Shaping a nanobody against a YgjP-like metallopeptidase

The target is a YgjP-like metallopeptidase domain-containing protein from Eubacteriales: MLRARAKRELPARVAAYAAAMGVTPAGVRITSARTRFGSCNARNSLCFSCYLMANAQPAIDYVIVHELAHIRHKNHSAAFWAEVAKVFPDYRTRRAMLFMPALEKETM

The starting binder is a nanobody: QVQLVESGGGLVQAGGSLRLSCAASGSTSGIVIMGWYRQAPGKQRELVAAIVGNTRINYADSVKGRFTLSRDNAKNTVYLQMNSLKPEDTAVYYCNVLSVTSYWGQGTQVTVSS

All structures and binding effects here are computed, not measured, and may be mistaken. Numbering runs sequentially along each chain rather than following an antibody scheme.

The site is largely helical. Binder V32 and I33 in the CDR1 loop, framework L47, CDR2 residues A50, V52 and N58, and CDR3 residue L98 cover target R13, A16, Y17, A19 and A20. Binder S99 and V100 hydrogen-bond through their backbone to target R13, while binder T55 and R56 reach target K86 on another helix. Each candidate is built from and compared with the best design so far, the incumbent.

What happens when T55S removes a methyl group in CDR2?

Result: the change is expected to enhance affinity, and the candidate becomes the incumbent. T55 hydrogen-bonded to the backbone of target K86, whereas serine only grazes K86 and V87. Binder L98 also loses touch with target A16. These contacts do not explain the predicted gain.

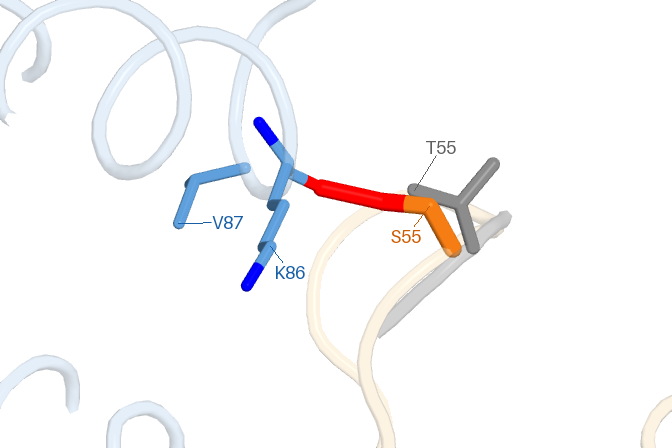
T55S beside target K86 and V87, with the old side chain gray, the new one orange and target residues blue. These views use one predicted model apiece and draw its polar contacts as dashes; the discussion ignores those that don't recur across predictions.

How does I33A in CDR1 fare together with V100D in CDR3?

Result: a large predicted loss. I33 lay against target A16, Y17 and A20, and V100 made a backbone hydrogen bond to target R13. The candidate has no reliable pose. Alanine may leave the nonpolar patch uncovered, but the new negative charge could also be responsible.

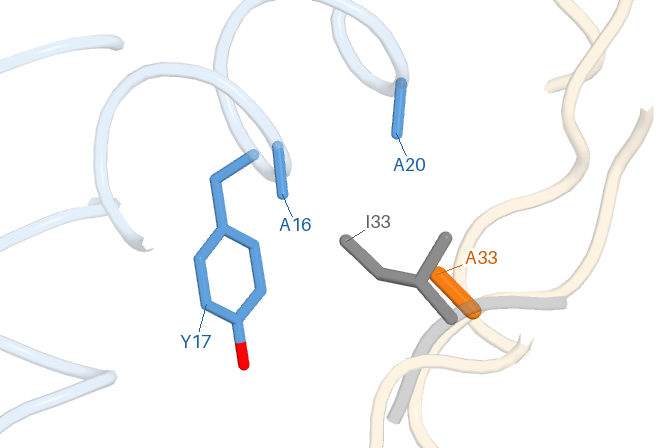
I33A with target A16, Y17 and A20.

What do L98I and S99F do in CDR3?

Result: the candidate is far less likely to bind, by the model. L98 rested on target R13 and Y17, and the S99 backbone bonded to R13. No dependable placement emerges, so it remains a guess whether isoleucine's different branching or phenylalanine's bulk disturbs that fit.

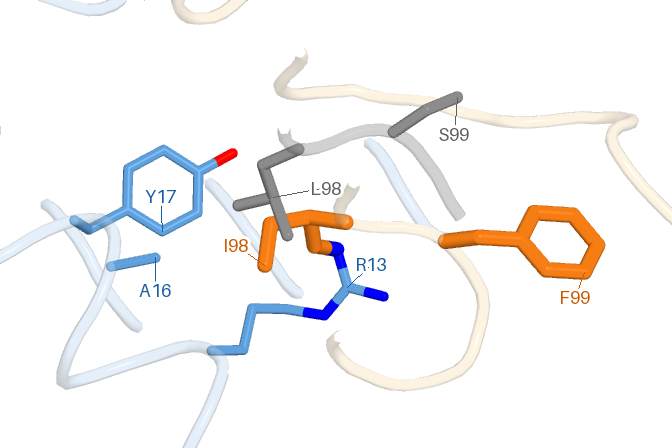
L98I and S99F with target R13, A16 and Y17.

What follows from R56S and N58H in CDR2?

Result: the pair is predicted to destabilize the complex greatly. R56 formed a salt bridge with target E83, though close to the like charges of target R72 and K86. N58 hydrogen-bonded to the backbone of target A19 and touched A20. Serine gives up the bridge and histidine may not reproduce asparagine's bond, but the new pose is too uncertain to tell.

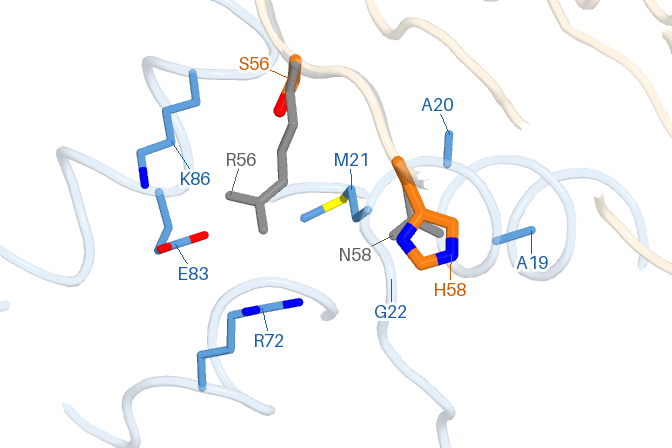
R56S and N58H laid onto the earlier pose, near target A19, A20, E83 and K86.

How does CDR3 respond to L98M with S99Y?

Result: affinity is expected to fall sharply. The model cannot settle on a pose, leaving the contacts of both positions with target R13 in doubt. Methionine keeps position 98 nonpolar, but this candidate again replaces leucine and puts a ring at 99, so the two effects remain entangled.

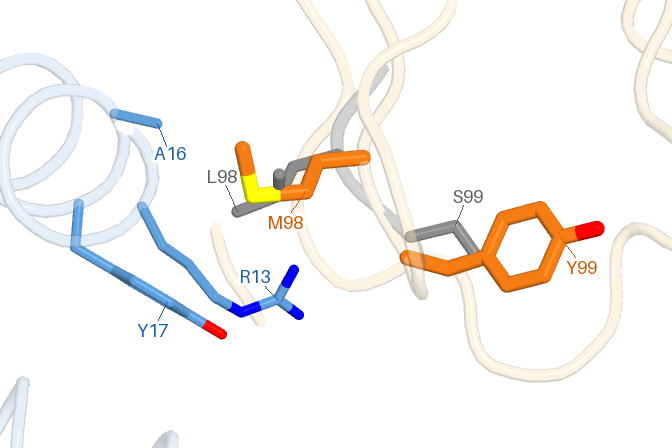
L98M and S99Y with target R13, A16 and Y17.

What about I33G in CDR1 with V100P in CDR3?

Result: another large predicted loss. Glycine removes the side chain that covered target A16, Y17 and A20. Proline restricts the backbone where V100 bonded to target R13. Either could be costly, and no trustworthy pose shows which.

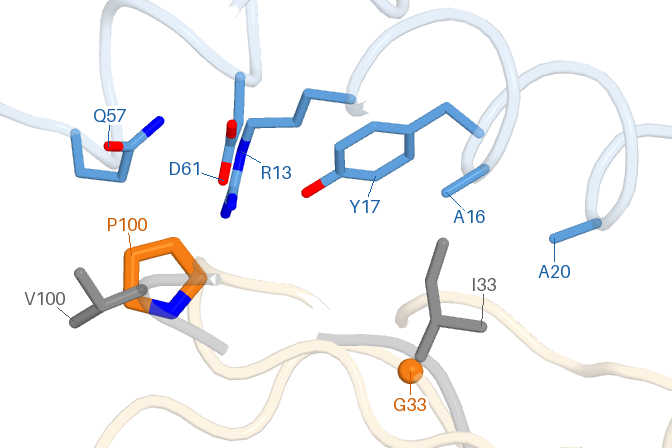
I33G and V100P laid onto the earlier pose, near target R13, A16, Y17 and A20.

What comes of N54P and R56Q in CDR2?

Result: a large predicted gain, and both changes enter the incumbent. N54 had no lasting target contact, whereas proline sits against target P89. Q56 gives up the salt bridge to target E83 but lies along K86, free of the like-charge pairing with K86 and R72. Binder N58 adds contact with target G22. New nonpolar contact and reduced repulsion are both plausible causes. Removing the charge is no guarantee, since the candidate containing R56S fared poorly.

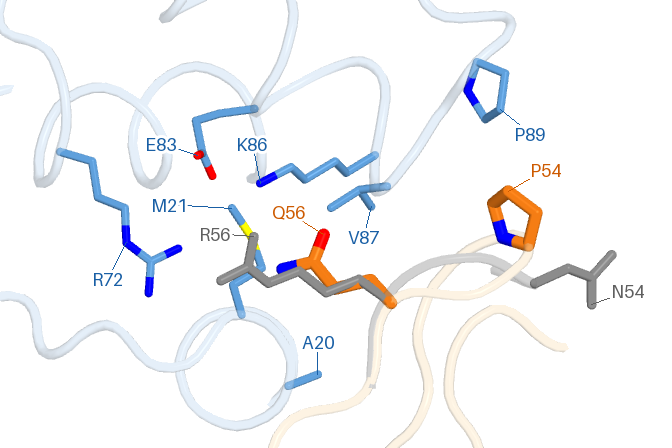
N54P and R56Q with target R72, E83, K86 and P89.

What does S99A do by itself in CDR3?

Result: predicted affinity is essentially unchanged, and the incumbent stays. Alanine keeps the hydrogen bond to target R13. That bond comes from the binder's backbone, which probably explains why serine's hydroxyl is dispensable.

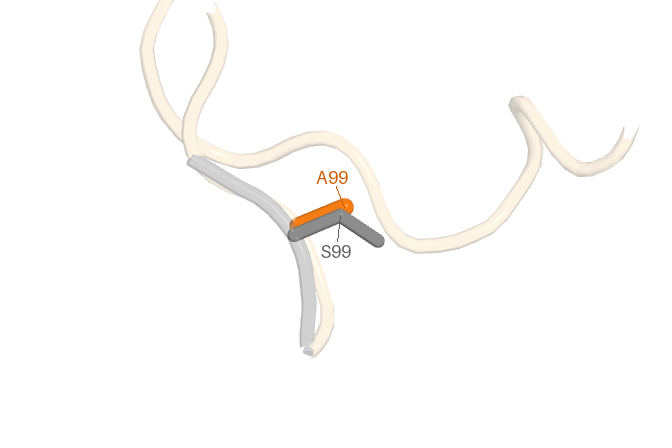
S99A, with no target residue close enough to be drawn.

How do N58A in CDR2 and L98N in CDR3 fare?

Result: the model makes binding much less likely. Alanine lacks the amide suited to N58's bond with the backbone of target A19. Asparagine at 98 puts a polar group where leucine met target R13 and Y17. Both look like poor matches, though no credible pose is available to confirm either.

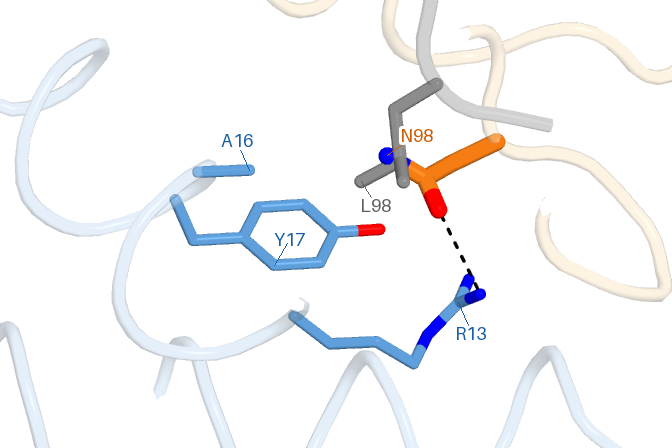
L98N with target R13, A16 and Y17.

What if S99A is paired with S102E in CDR3?

Result: no appreciable predicted change, so neither is kept. A99 again retains the backbone bond to target R13. S102 had no persistent target contact, and glutamate only brushes target A16, apparently finding no partner for its charge.

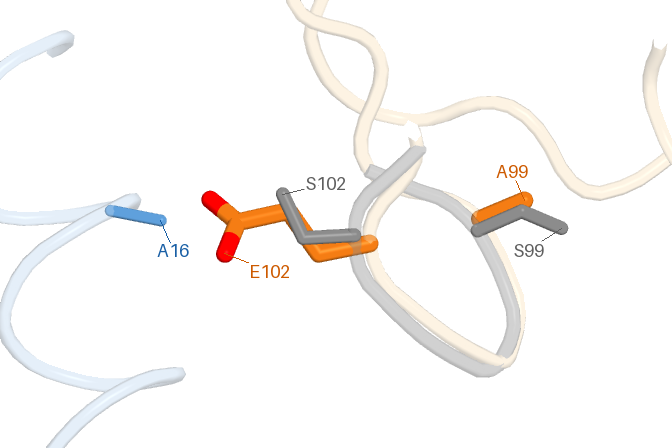
S99A and S102E with target A16.

What is the effect of V52A in CDR2 with V100M in CDR3?

Result: the pair is predicted to stabilize the complex and joins the incumbent. V52 touched target Y17, A20 and V87, while alanine keeps only V87. The longer M100 preserves the backbone bond to target R13 and reaches target Q57. Binder S55 now hydrogen-bonds to the backbone of target K86, including through its own backbone, and binder Q56 bonds to the backbone of target A20. A smaller residue at 52 may let CDR2 settle closer, although methionine's added contact could equally account for the gain.

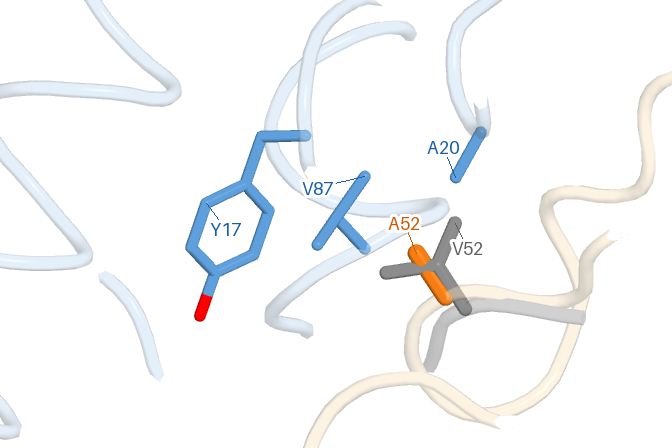
V52A with target Y17, A20 and V87.

What happens with I33W in CDR1 and S55D in CDR2?

Result: the changes are expected to reduce affinity greatly, and the pose becomes unreliable. Tryptophan may be too large for isoleucine's place on target A16, Y17 and A20. Aspartate cannot donate a side-chain hydrogen bond to the backbone of target K86 as serine can. Either could be the cause.

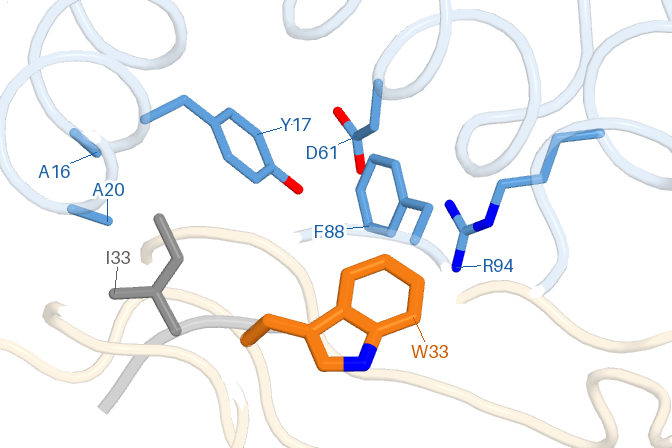
I33W with target A16, Y17, A20 and F88.

What does P54I do alone in CDR2?

Result: the candidate is about as likely to bind, by the model, and P54 stays. Isoleucine also rests on target P89 and adds a backbone-to-backbone hydrogen bond with target V87, without a net predicted benefit. A nonpolar contact here seems not to require proline's ring.

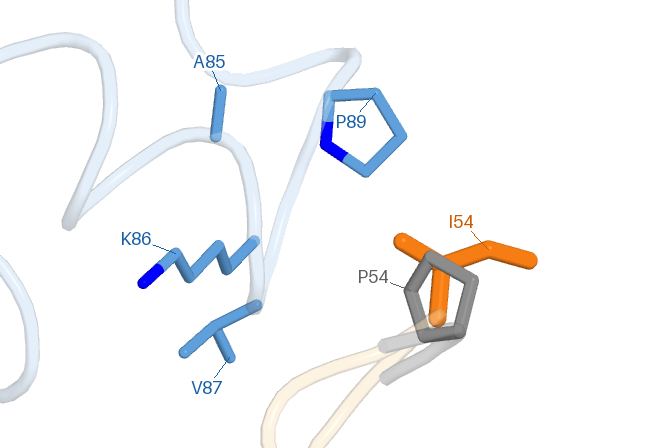
P54I with target K86, V87 and P89.

How does CDR2 take A52Y and G53Y together?

Result: the predicted loss is large. A52 sat against target V87, and G53 only skimmed target K86 and V87. Aromatic rings may overcrowd this close approach, though the model offers no convincing pose to check.

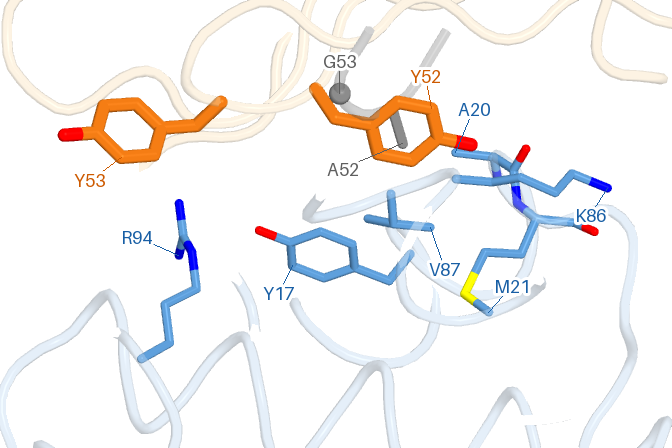
A52Y and G53Y with target Y17, A20, K86 and V87.

What if A52Y is instead combined with V32S in CDR1?

Result: this is predicted to destabilize the complex severely. S32 keeps valine's contact with target Y17 and adds a hydrogen bond to it, while Y52 spreads over target A20, M21 and V87. However, binder S55 and Q56 lose their bonds to the backbone of target K86 and A20. Tyrosine may prop the loop away, which would fit both candidates containing it, though V32S could contribute.

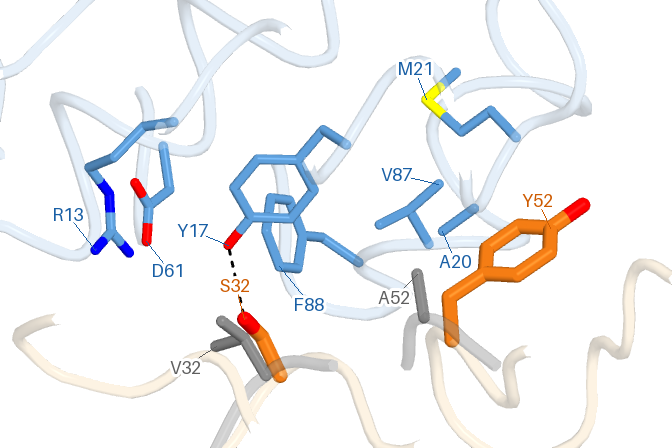
V32S and A52Y with target Y17, A20, M21 and V87.

What does S99P do alone in CDR3?

Result: affinity is expected to drop steeply. Proline touches target R13, but the backbone hydrogen bonds to R13 from both binder 99 and M100 disappear. Binder V32 gains contact with target F88, evidently too little to compensate. Since alanine was tolerated, proline's constrained backbone and missing amide hydrogen are the likely problem.

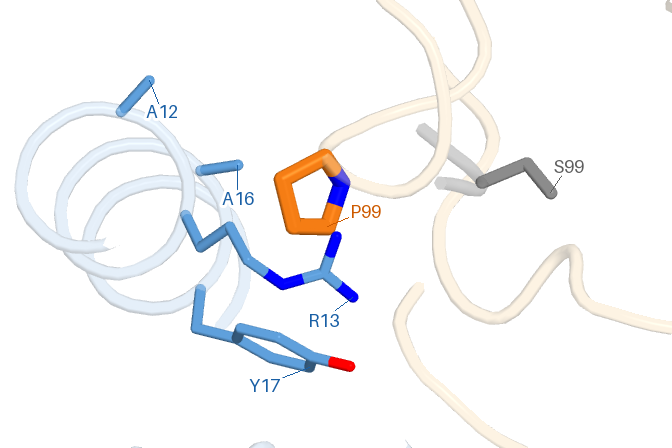
S99P with target R13, A16 and Y17, the old binder laid onto the new pose.

The best design carries V52A, N54P, T55S, R56Q and V100M. Its interface is modelled with confidence, and it is predicted to bind far better than the start.

The final sequence is: QVQLVESGGGLVQAGGSLRLSCAASGSTSGIVIMGWYRQAPGKQRELVAAIAGPSQINYADSVKGRFTLSRDNAKNTVYLQMNSLKPEDTAVYYCNVLSMTSYWGQGTQVTVSS

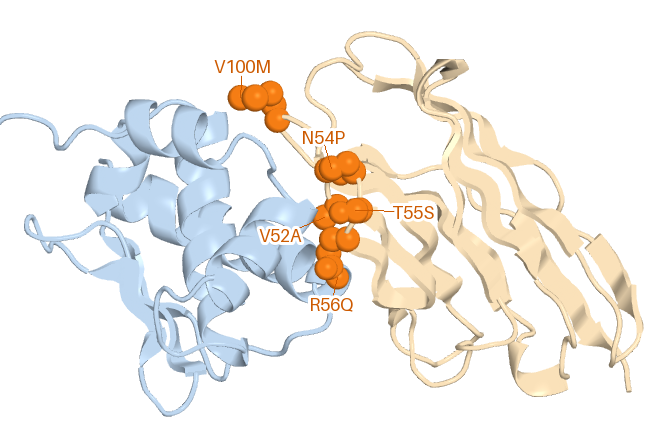
The final complex, with the target pale blue, the binder pale orange and the changed side chains as orange spheres.

For this target, the predictions favor nonpolar coverage of R13, A16, Y17, A19 and A20, supplied by binder V32, I33, L47, A50 and L98. Every candidate replacing I33, L98 or N58 fared much worse, though always with another change present, so keeping them is a cautious choice.

In CDR2 they favor a small residue at 52, proline or isoleucine at 54 against target P89, serine at 55, and neutral amides at 56 and 58. Positions 55, 56 and 58 hydrogen-bond to the backbone of target K86, A20 and A19, respectively. In CDR3 they favor serine or alanine at 99 and methionine at 100, with the backbone free to bond to target R13.

The clearest thing to avoid is proline at 99. Aromatic bulk at 33, 52, 53 or 99, aspartate at 55 or 100, and proline at 100 are suspect on the weaker evidence of paired changes. Extra contact is unlikely to pay if it costs the backbone hydrogen bonds.